# Shaping a minibinder against enoyl-CoA hydratase

The target is enoyl-CoA hydratase, an enzyme of fatty acid metabolism.

Target sequence: MGSIIQGIDGAKALAGQDWGTSNWVEVTQEQVNTFADATGDHQWIHVDVEKAKSGPFGGPIAHGFLTLSLIPVLFHDVVQVEGISMAVNYGLNKVRFPAPVPVGSKLRAQIKNLTVEDVTGGVQVVNQVTIEREGGTKPVCVAEFISRYFA

The site combines helices and loops. It offers nonpolar surfaces at Trp44, Pro56, Phe57 and the loop from Phe97 to Pro100, with positive charges at Lys51 and Lys138. A 90-residue minibinder meets it through helix 2.

Starting binder sequence: SEELKEKIKRELRKLPEENAKIVQTIINWIEVADQYRVMNVEIAKEKAEENKDDPKLNKVYSIMADFFSNEYFTDESADEFISRMKEVLN

This is the structural model for those sequences.
């Protein structure tokens, strides 16, 4: 499901366009527990399966930041930029988490380009990444993802 | 506020043991309310509708939806919440 973007000029040619949609990935309890260990965020709503059943979501949910952290992998599944010396995950602008991610959910990303702007030696690309859950009605994450590509 | 949450939990734990499971559910929702208040309103409304044929549970979730709809928790809103829950679960 990936598209190939050829160099800086290829990225400019796709300014403002839909860049595509990723495959589905599952978010597992093991992933969530590993993320909790890595970050120190062991709030019971994520890692205490039995207590979470009595919580508002009927079970454990993934950390919002785990979902955000999936963006590079989901983005790579949509597009690969070739003919460049370096790609940088430069940052984010607005990020929202409109809906929870129950453990066991399948997620995918839709990528829409917002801007492509010149920077010294390359371009800065801002893409809106909308992550949806299979069977959900609201996105679980909407983020403006900033990449820089250098020739 | 943590002080208001502790007051709510303390008062609800005084309710009869026969409602202990429902009370623990309410307490668990209160513990995460600051982070998830908007989602809690939506979910509480859904659970009230799902339990429309169970007057006790319908009322519990309706009270929760009302409470989480407040922009801020105050002494007055916390006292009202406690009072309404005691009326249903006592």
């Amino acid at each position: 499901m990936g598209s190939i973007i050829q160099g800086i000029d290829g990225a400019k040619a796709l300014a403002g366009q839909d860049w595509g949609t990723s495959n589905w990935v599952e978010v597992t309890q093991e992933q969530v527990n590993t993320f909790a260990d890595a970050t120190g965020d062991h709030q019971w709503i994520h890692v205490d399966v039995e207590k979470a059943k009595s919580g508002p979501f009927g079970g454990p949910i993934a950390h919002g930041f785990l979902t955000l952290s999936l963006i590079p992998v989901l983005f790579h599944d949509v597009v690969q930029v070739e003919g460049i010396s370096m790609a940088v995950n430069y940052g984010l602008n607005k990020v929202r988490f409109p809906a929870p991610v129950p453990v066991g959910s399948k997620l995918r990303a839709q990528i829409k380009n917002l801007t492509v702007e010149d920077v010294t030696g390359g371009v800065q690309v801002v893409n809106q990444v909308t992550i949806e859950r299979e069977g959900g009605t609201k996105p679980v994450c909407v983020a403006e993802f900033i990449s820089r590509y250098f020739a | 506020s943590e002080e208001l949450k502790e007051k709510i939990k303390r008062e609800l734990r005084k309710l009869p043991e026969e409602n202990a499971k429902i009370v623990q559910t309410i307490i668990n929702w209160i513990e995460v309310a600051d982070q998830y208040r908007v989602m809690n309103v939506e979910i509480a409304k859904e659970k009230a509708e799902e339990n429309k044929d169970d007057p006790k549970l319908n009322k519990v979730y309706s009270i929760m939806a009302d409470f989480f709809s407040n922009e801020y928790f105050t002494d007055e809103s916390a006292d009202e919440f406690i009072s309404r829950m005691k009326e249903v679960l006592n």

Every structure and effect described here is a prediction, and none rests on a binding measurement. Each step makes mutations in the parent, the best binder so far.

## Helix 2 along the Trp44 and Pro56 patch

Step 1. What happens with T25Q and W29L?

Result: The variant underperforms badly in silico. In the parent, binder Trp29 lies against target Gly55 and Pro56, while binder Thr25 grazes target Ser54. The variant cannot be placed reliably on the target. Losing the broad indole ring is a plausible cause, but the glutamine may contribute.

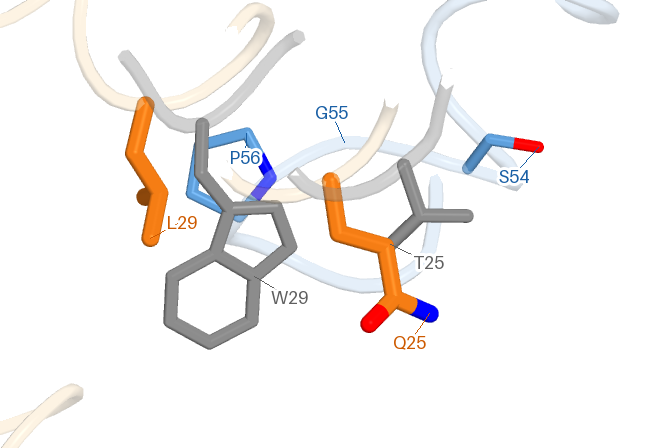
W29L and T25Q beside target Ser54, Gly55 and Pro56, with old side chains gray, new ones orange and target residues blue. These views use one predicted model apiece and draw its polar contacts as dashes; some don't hold up in repeat predictions, and the text doesn't count them.

Step 2. How does the binder respond to E31P with I43V?

Result: It is predicted to bind far more weakly, with no dependable docking geometry. The parent's Glu31 hydrogen-bonds to target Trp44 and forms a salt bridge with target Lys51, and its Ile43 rests on target Pro56 and Phe57. Proline removes the carboxylate and probably distorts helix 2, while valine has less reach than isoleucine.

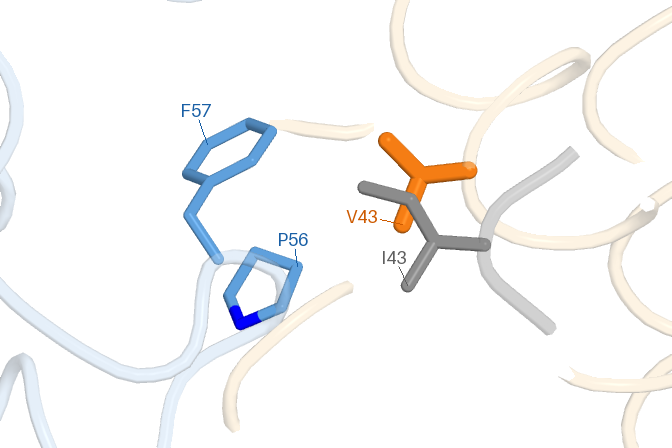
I43V beside target Pro56 and Phe57.

Step 3. What would you expect from Y36V and E42Y?

Result: Predicted binding falls steeply. Binder Tyr36 normally sits against target Phe57 and Ile61, and binder Glu42 pairs with target Lys138. The mutations take away that ring and that charge together, and the modelled complex is too uncertain to reveal new contacts.

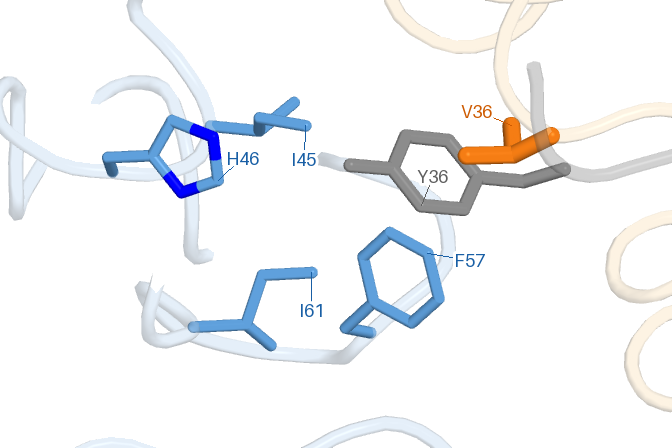
Y36V near target Ile45, His46, Phe57 and Ile61.

Step 4. And with polar residues at those positions, Y36N and E42T?

Result: This pair also falls far below the parent in silico, again without a trustworthy placement. Both steps suggest that the ring against target Phe57, the charge facing target Lys138, or both are needed.

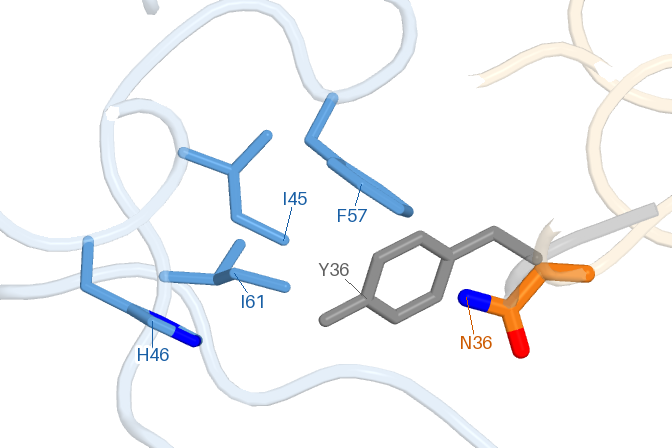
Y36N near target Ile45, His46, Phe57 and Ile61.

Step 5. What does shortening two side chains, E31D and V32A, do?

Result: The variant is predicted to bind more weakly. Binder Asp31 keeps the salt bridge to target Lys51 and touches target Trp44, but loses the hydrogen bond. Binder Ala32 meets target Trp44 and Pro56 as valine did, while binder Asn28 slips off that tryptophan. The shorter side chains may fit less snugly around it.

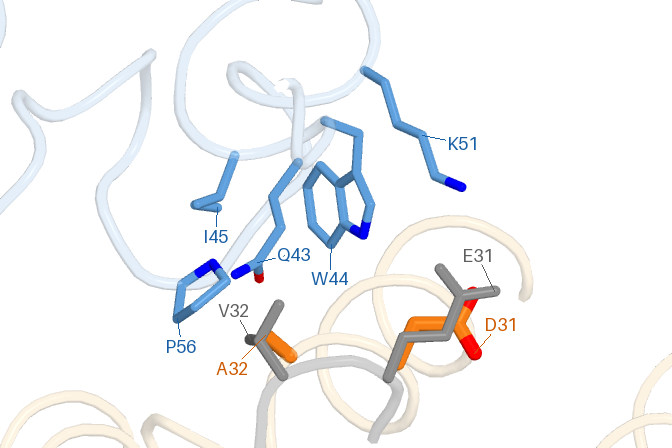
V32A and E31D with target Gln43, Trp44, Ile45, Lys51 and Pro56.

Step 6. Suppose V32A comes with W29F instead?

Result: It underperforms in silico by a wide margin. Binder Ala32 again keeps its partners, but binder Phe29 covers target Pro56 without reaching Gly55. Binder Glu31 loses its hydrogen bond to target Trp44, and binder Asn40 leaves target Pro56. A new hydrogen bond from binder Asn28 to the target's Lys51 backbone apparently cannot compensate.

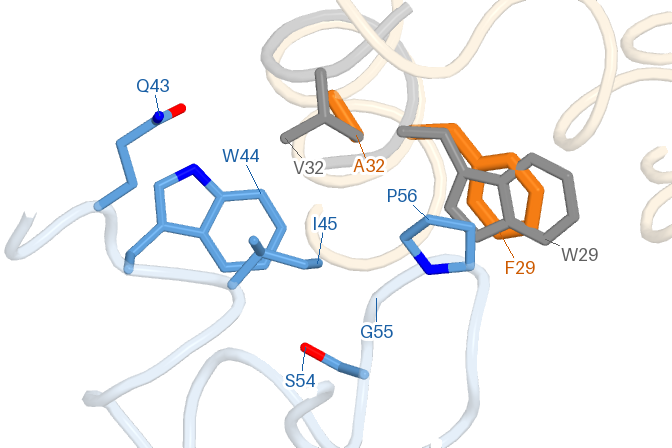
V32A and W29F among target residues including Trp44, Gly55 and Pro56.

## The Ser54 rim and the proline-bearing loops

Step 7. Where do T25S and N40Y take the design?

Result: The variant outperforms the start in silico and becomes the parent. Where threonine only grazed target Ser54, binder Ser25 settles against it and hydrogen-bonds to its backbone. Binder Tyr40 touches target Pro56 as asparagine did, although binder Ile43 loses that contact. The added hydrogen bond is an attractive explanation, but neither mutation is tested alone.

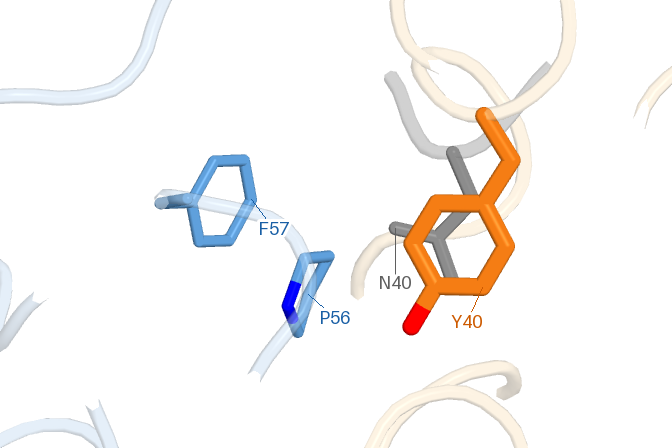
N40Y beside target Pro56 and Phe57.

Step 8. What comes of adding aromatic rings through Q35Y and M39F?

Result: Predicted binding is about the same, and the parent stays. Binder Tyr35 trades glutamine's hydrogen bond to target Gln43 for simple contact. Binder Phe39 keeps methionine's target partners, Phe57, Ala99 and Pro100, and adds Pro98. Binder Ile43 also regains target Pro56. Gains and losses may cancel.

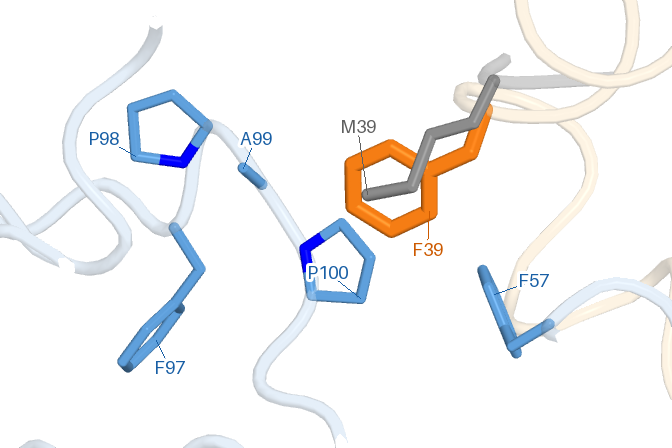
M39F with target Phe57 and the loop from Phe97 to Pro100.

Step 9. How do Y40V and S77A fare?

Result: The variant is predicted to bind more tightly, and both mutations join Ser25 in the new parent. Binder Val40 still touches target Pro56, and binder Ile43 returns to that proline, perhaps because valine leaves more room than tyrosine. Binder position 77, in helix 4, has no lasting target contact before or after, though alanine could help by stabilizing the helix.

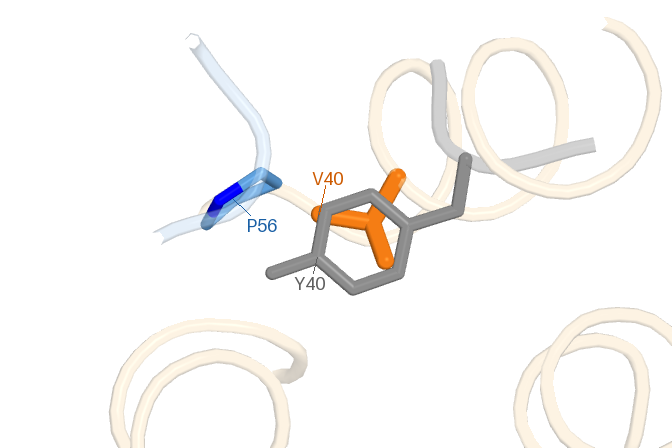
Y40V beside target Pro56.

## The helix 2 face and the scaffold behind it

Step 10. What about V41L with D53G?

Result: The variant is level with the parent in silico and is not kept. Binder position 41 lies in helix 2 and position 53 in a loop, and neither engages the target steadily in either form.

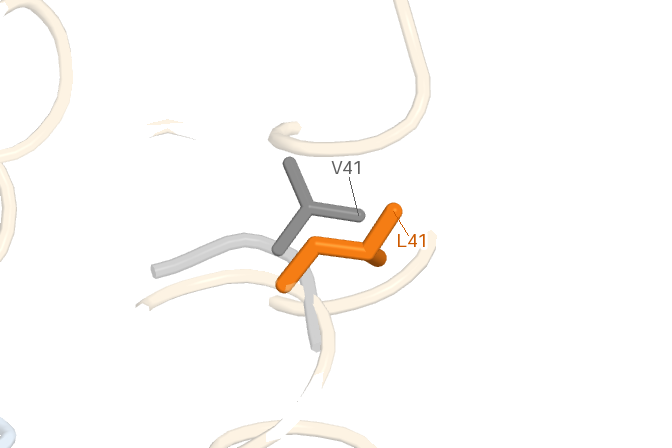
V41L, with no target residue near enough to draw.

Step 11. What follows from S25N and E31R?

Result: Much weaker binding is predicted. Binder Asn25 still touches target Ser54 but lacks serine's hydrogen bond. Binder Arg31 gives up the bond to target Trp44 and puts a positive charge beside target Lys51, where the salt bridge was. Binder Asn28 also loses that lysine. Repulsion probably adds to the cost of the missing bonds.

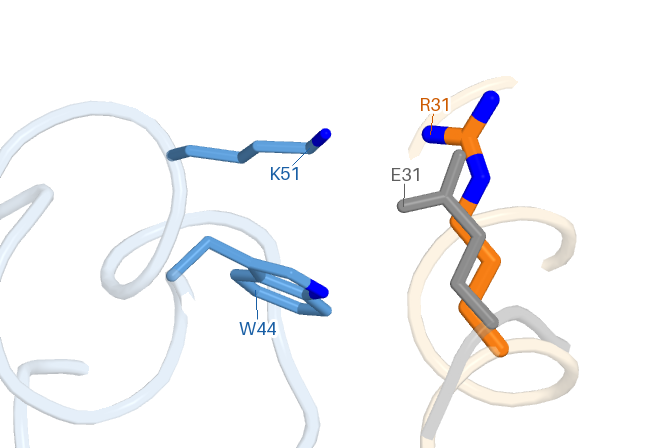
E31R beside target Trp44 and Lys51.

Step 12. How does trimming to alanine, I63A and E87A, play out?

Result: Predicted binding hardly moves, so the parent remains. These binder positions, in helices 3 and 4, make no persistent target contact before or after.

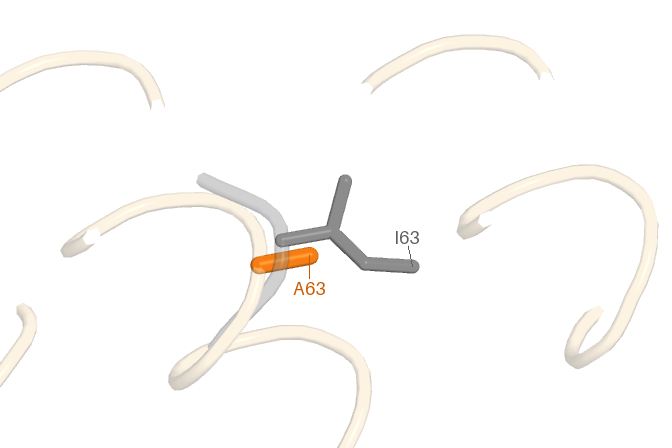
I63A, with no target residue in drawing range.

Step 13. What is your guess for Y72V and E76K?

Result: It is a tie in silico, and neither is carried forward. Binder loop position 72 and helix 4 position 76 have no steady target partner in either version, which may be why even a charge reversal is tolerated.

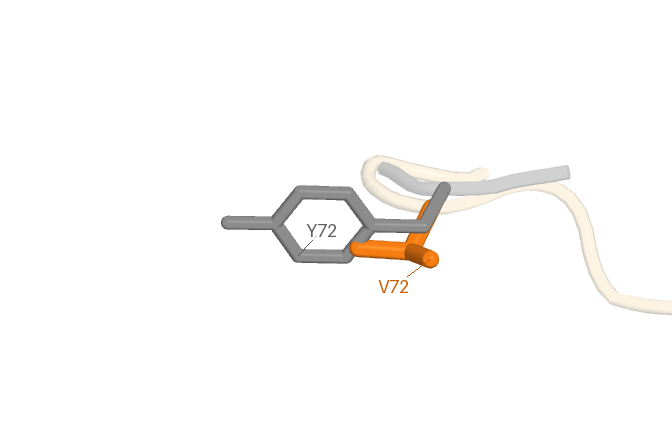
Y72V, with no target residue close enough to show.

Step 14. What do the larger side chains of V32L and K47W bring?

Result: The variant underperforms heavily in silico. Binder Leu32 keeps valine's contacts with target Trp44 and Pro56 and adds Ile45. Binder position 47, also in helix 2, goes from brushing target Pro56 to brushing Gly55 and Gly58 as well. Binder Trp29 even gains a hydrogen bond to the target's Ser54 backbone. These contacts do not explain the loss, though crowding is possible.

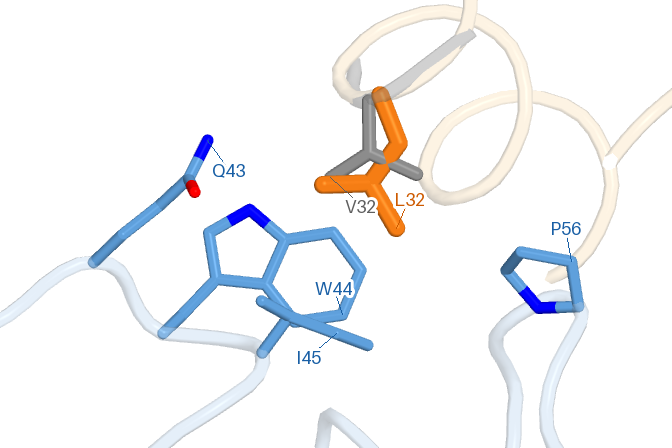
V32L with target Gln43, Trp44, Ile45 and Pro56.

Step 15. And a pair of tyrosines, V32Y and M39Y?

Result: This design is predicted to bind far more weakly. Both residues keep the old contacts. Binder Tyr32 adds target Ile45 and Phe57, and binder Tyr39 adds target Pro98 and a hydrogen bond to the Phe97 backbone. Binder Ser25, however, no longer nestles against target Ser54. Bulk at binder position 32 may displace the helix, although Tyr39 could share the blame.

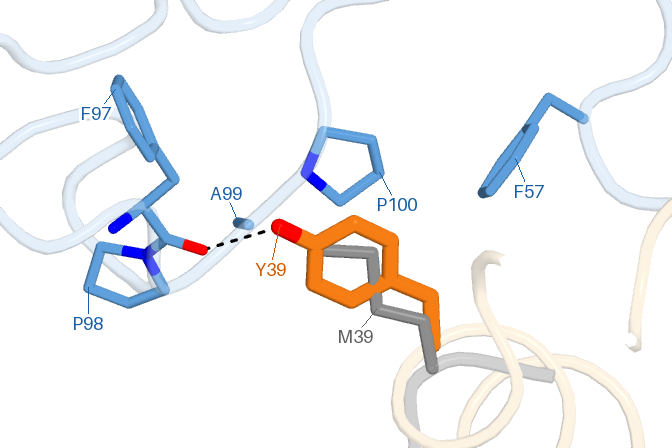
M39Y with target Phe57 and the loop from Phe97 to Pro100.

Step 16. What do D75E and E80T do?

Result: Computed binding is essentially unchanged, and the parent stands. Neither of these positions in binder helix 4 holds a target contact, with old or new side chains.

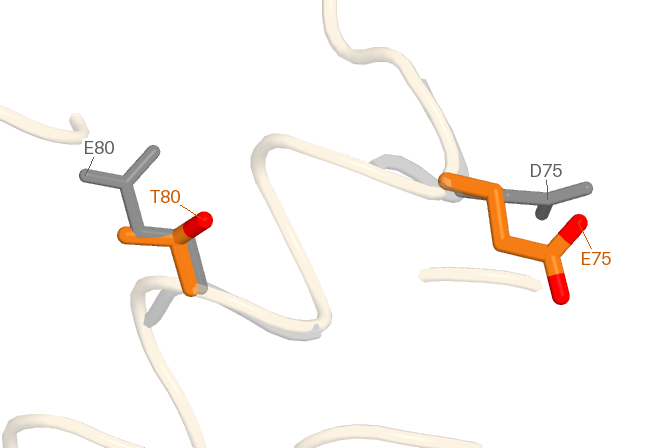
D75E and E80T, with no target residue near enough to draw.

## The whole interface

The best design comes from step 9 and far outperforms the start in silico, with a confidently predicted interface. Its net mutations are T25S, N40V and S77A.

Final binder sequence: SEELKEKIKRELRKLPEENAKIVQSIINWIEVADQYRVMVVEIAKEKAEENKDDPKLNKVYSIMADFFSNEYFTDEAADEFISRMKEVLN

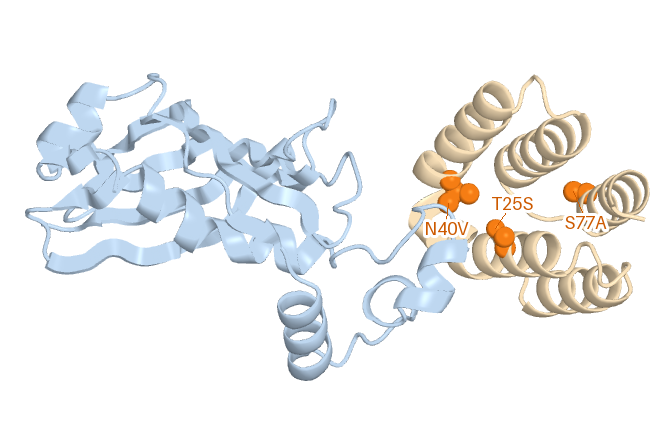
The final complex, with the target pale blue, the binder pale orange and side chains that differ from the start as orange spheres.

What does this target want? The predictions favor a helix with a nonpolar center: binder Trp29 over target Gly55 and Pro56, binder Val32 between target Trp44 and Pro56, and binder Tyr36 against target Phe57 and Ile61. The binder's aliphatic Val40 and Ile43 share target Pro56, while methionine, or perhaps phenylalanine, at binder position 39 reaches target Ala99 and Pro100.

Around that center, they favor matched polar groups: binder Ser25 and Asn28 for target Ser54, binder Gln35 for target Gln43, binder Glu31 for target Trp44 and Lys51, and binder Glu42 for target Lys138.

Because mutations come in pairs, individual preferences remain inferences. Still, the predictions argue against smaller residues at binder positions 29 and 36, against shrinking or enlarging its Val32, and against proline or positive charge at its position 31. Changes confined to positions away from the target make little difference, and extra contacts alone do not ensure tighter predicted binding.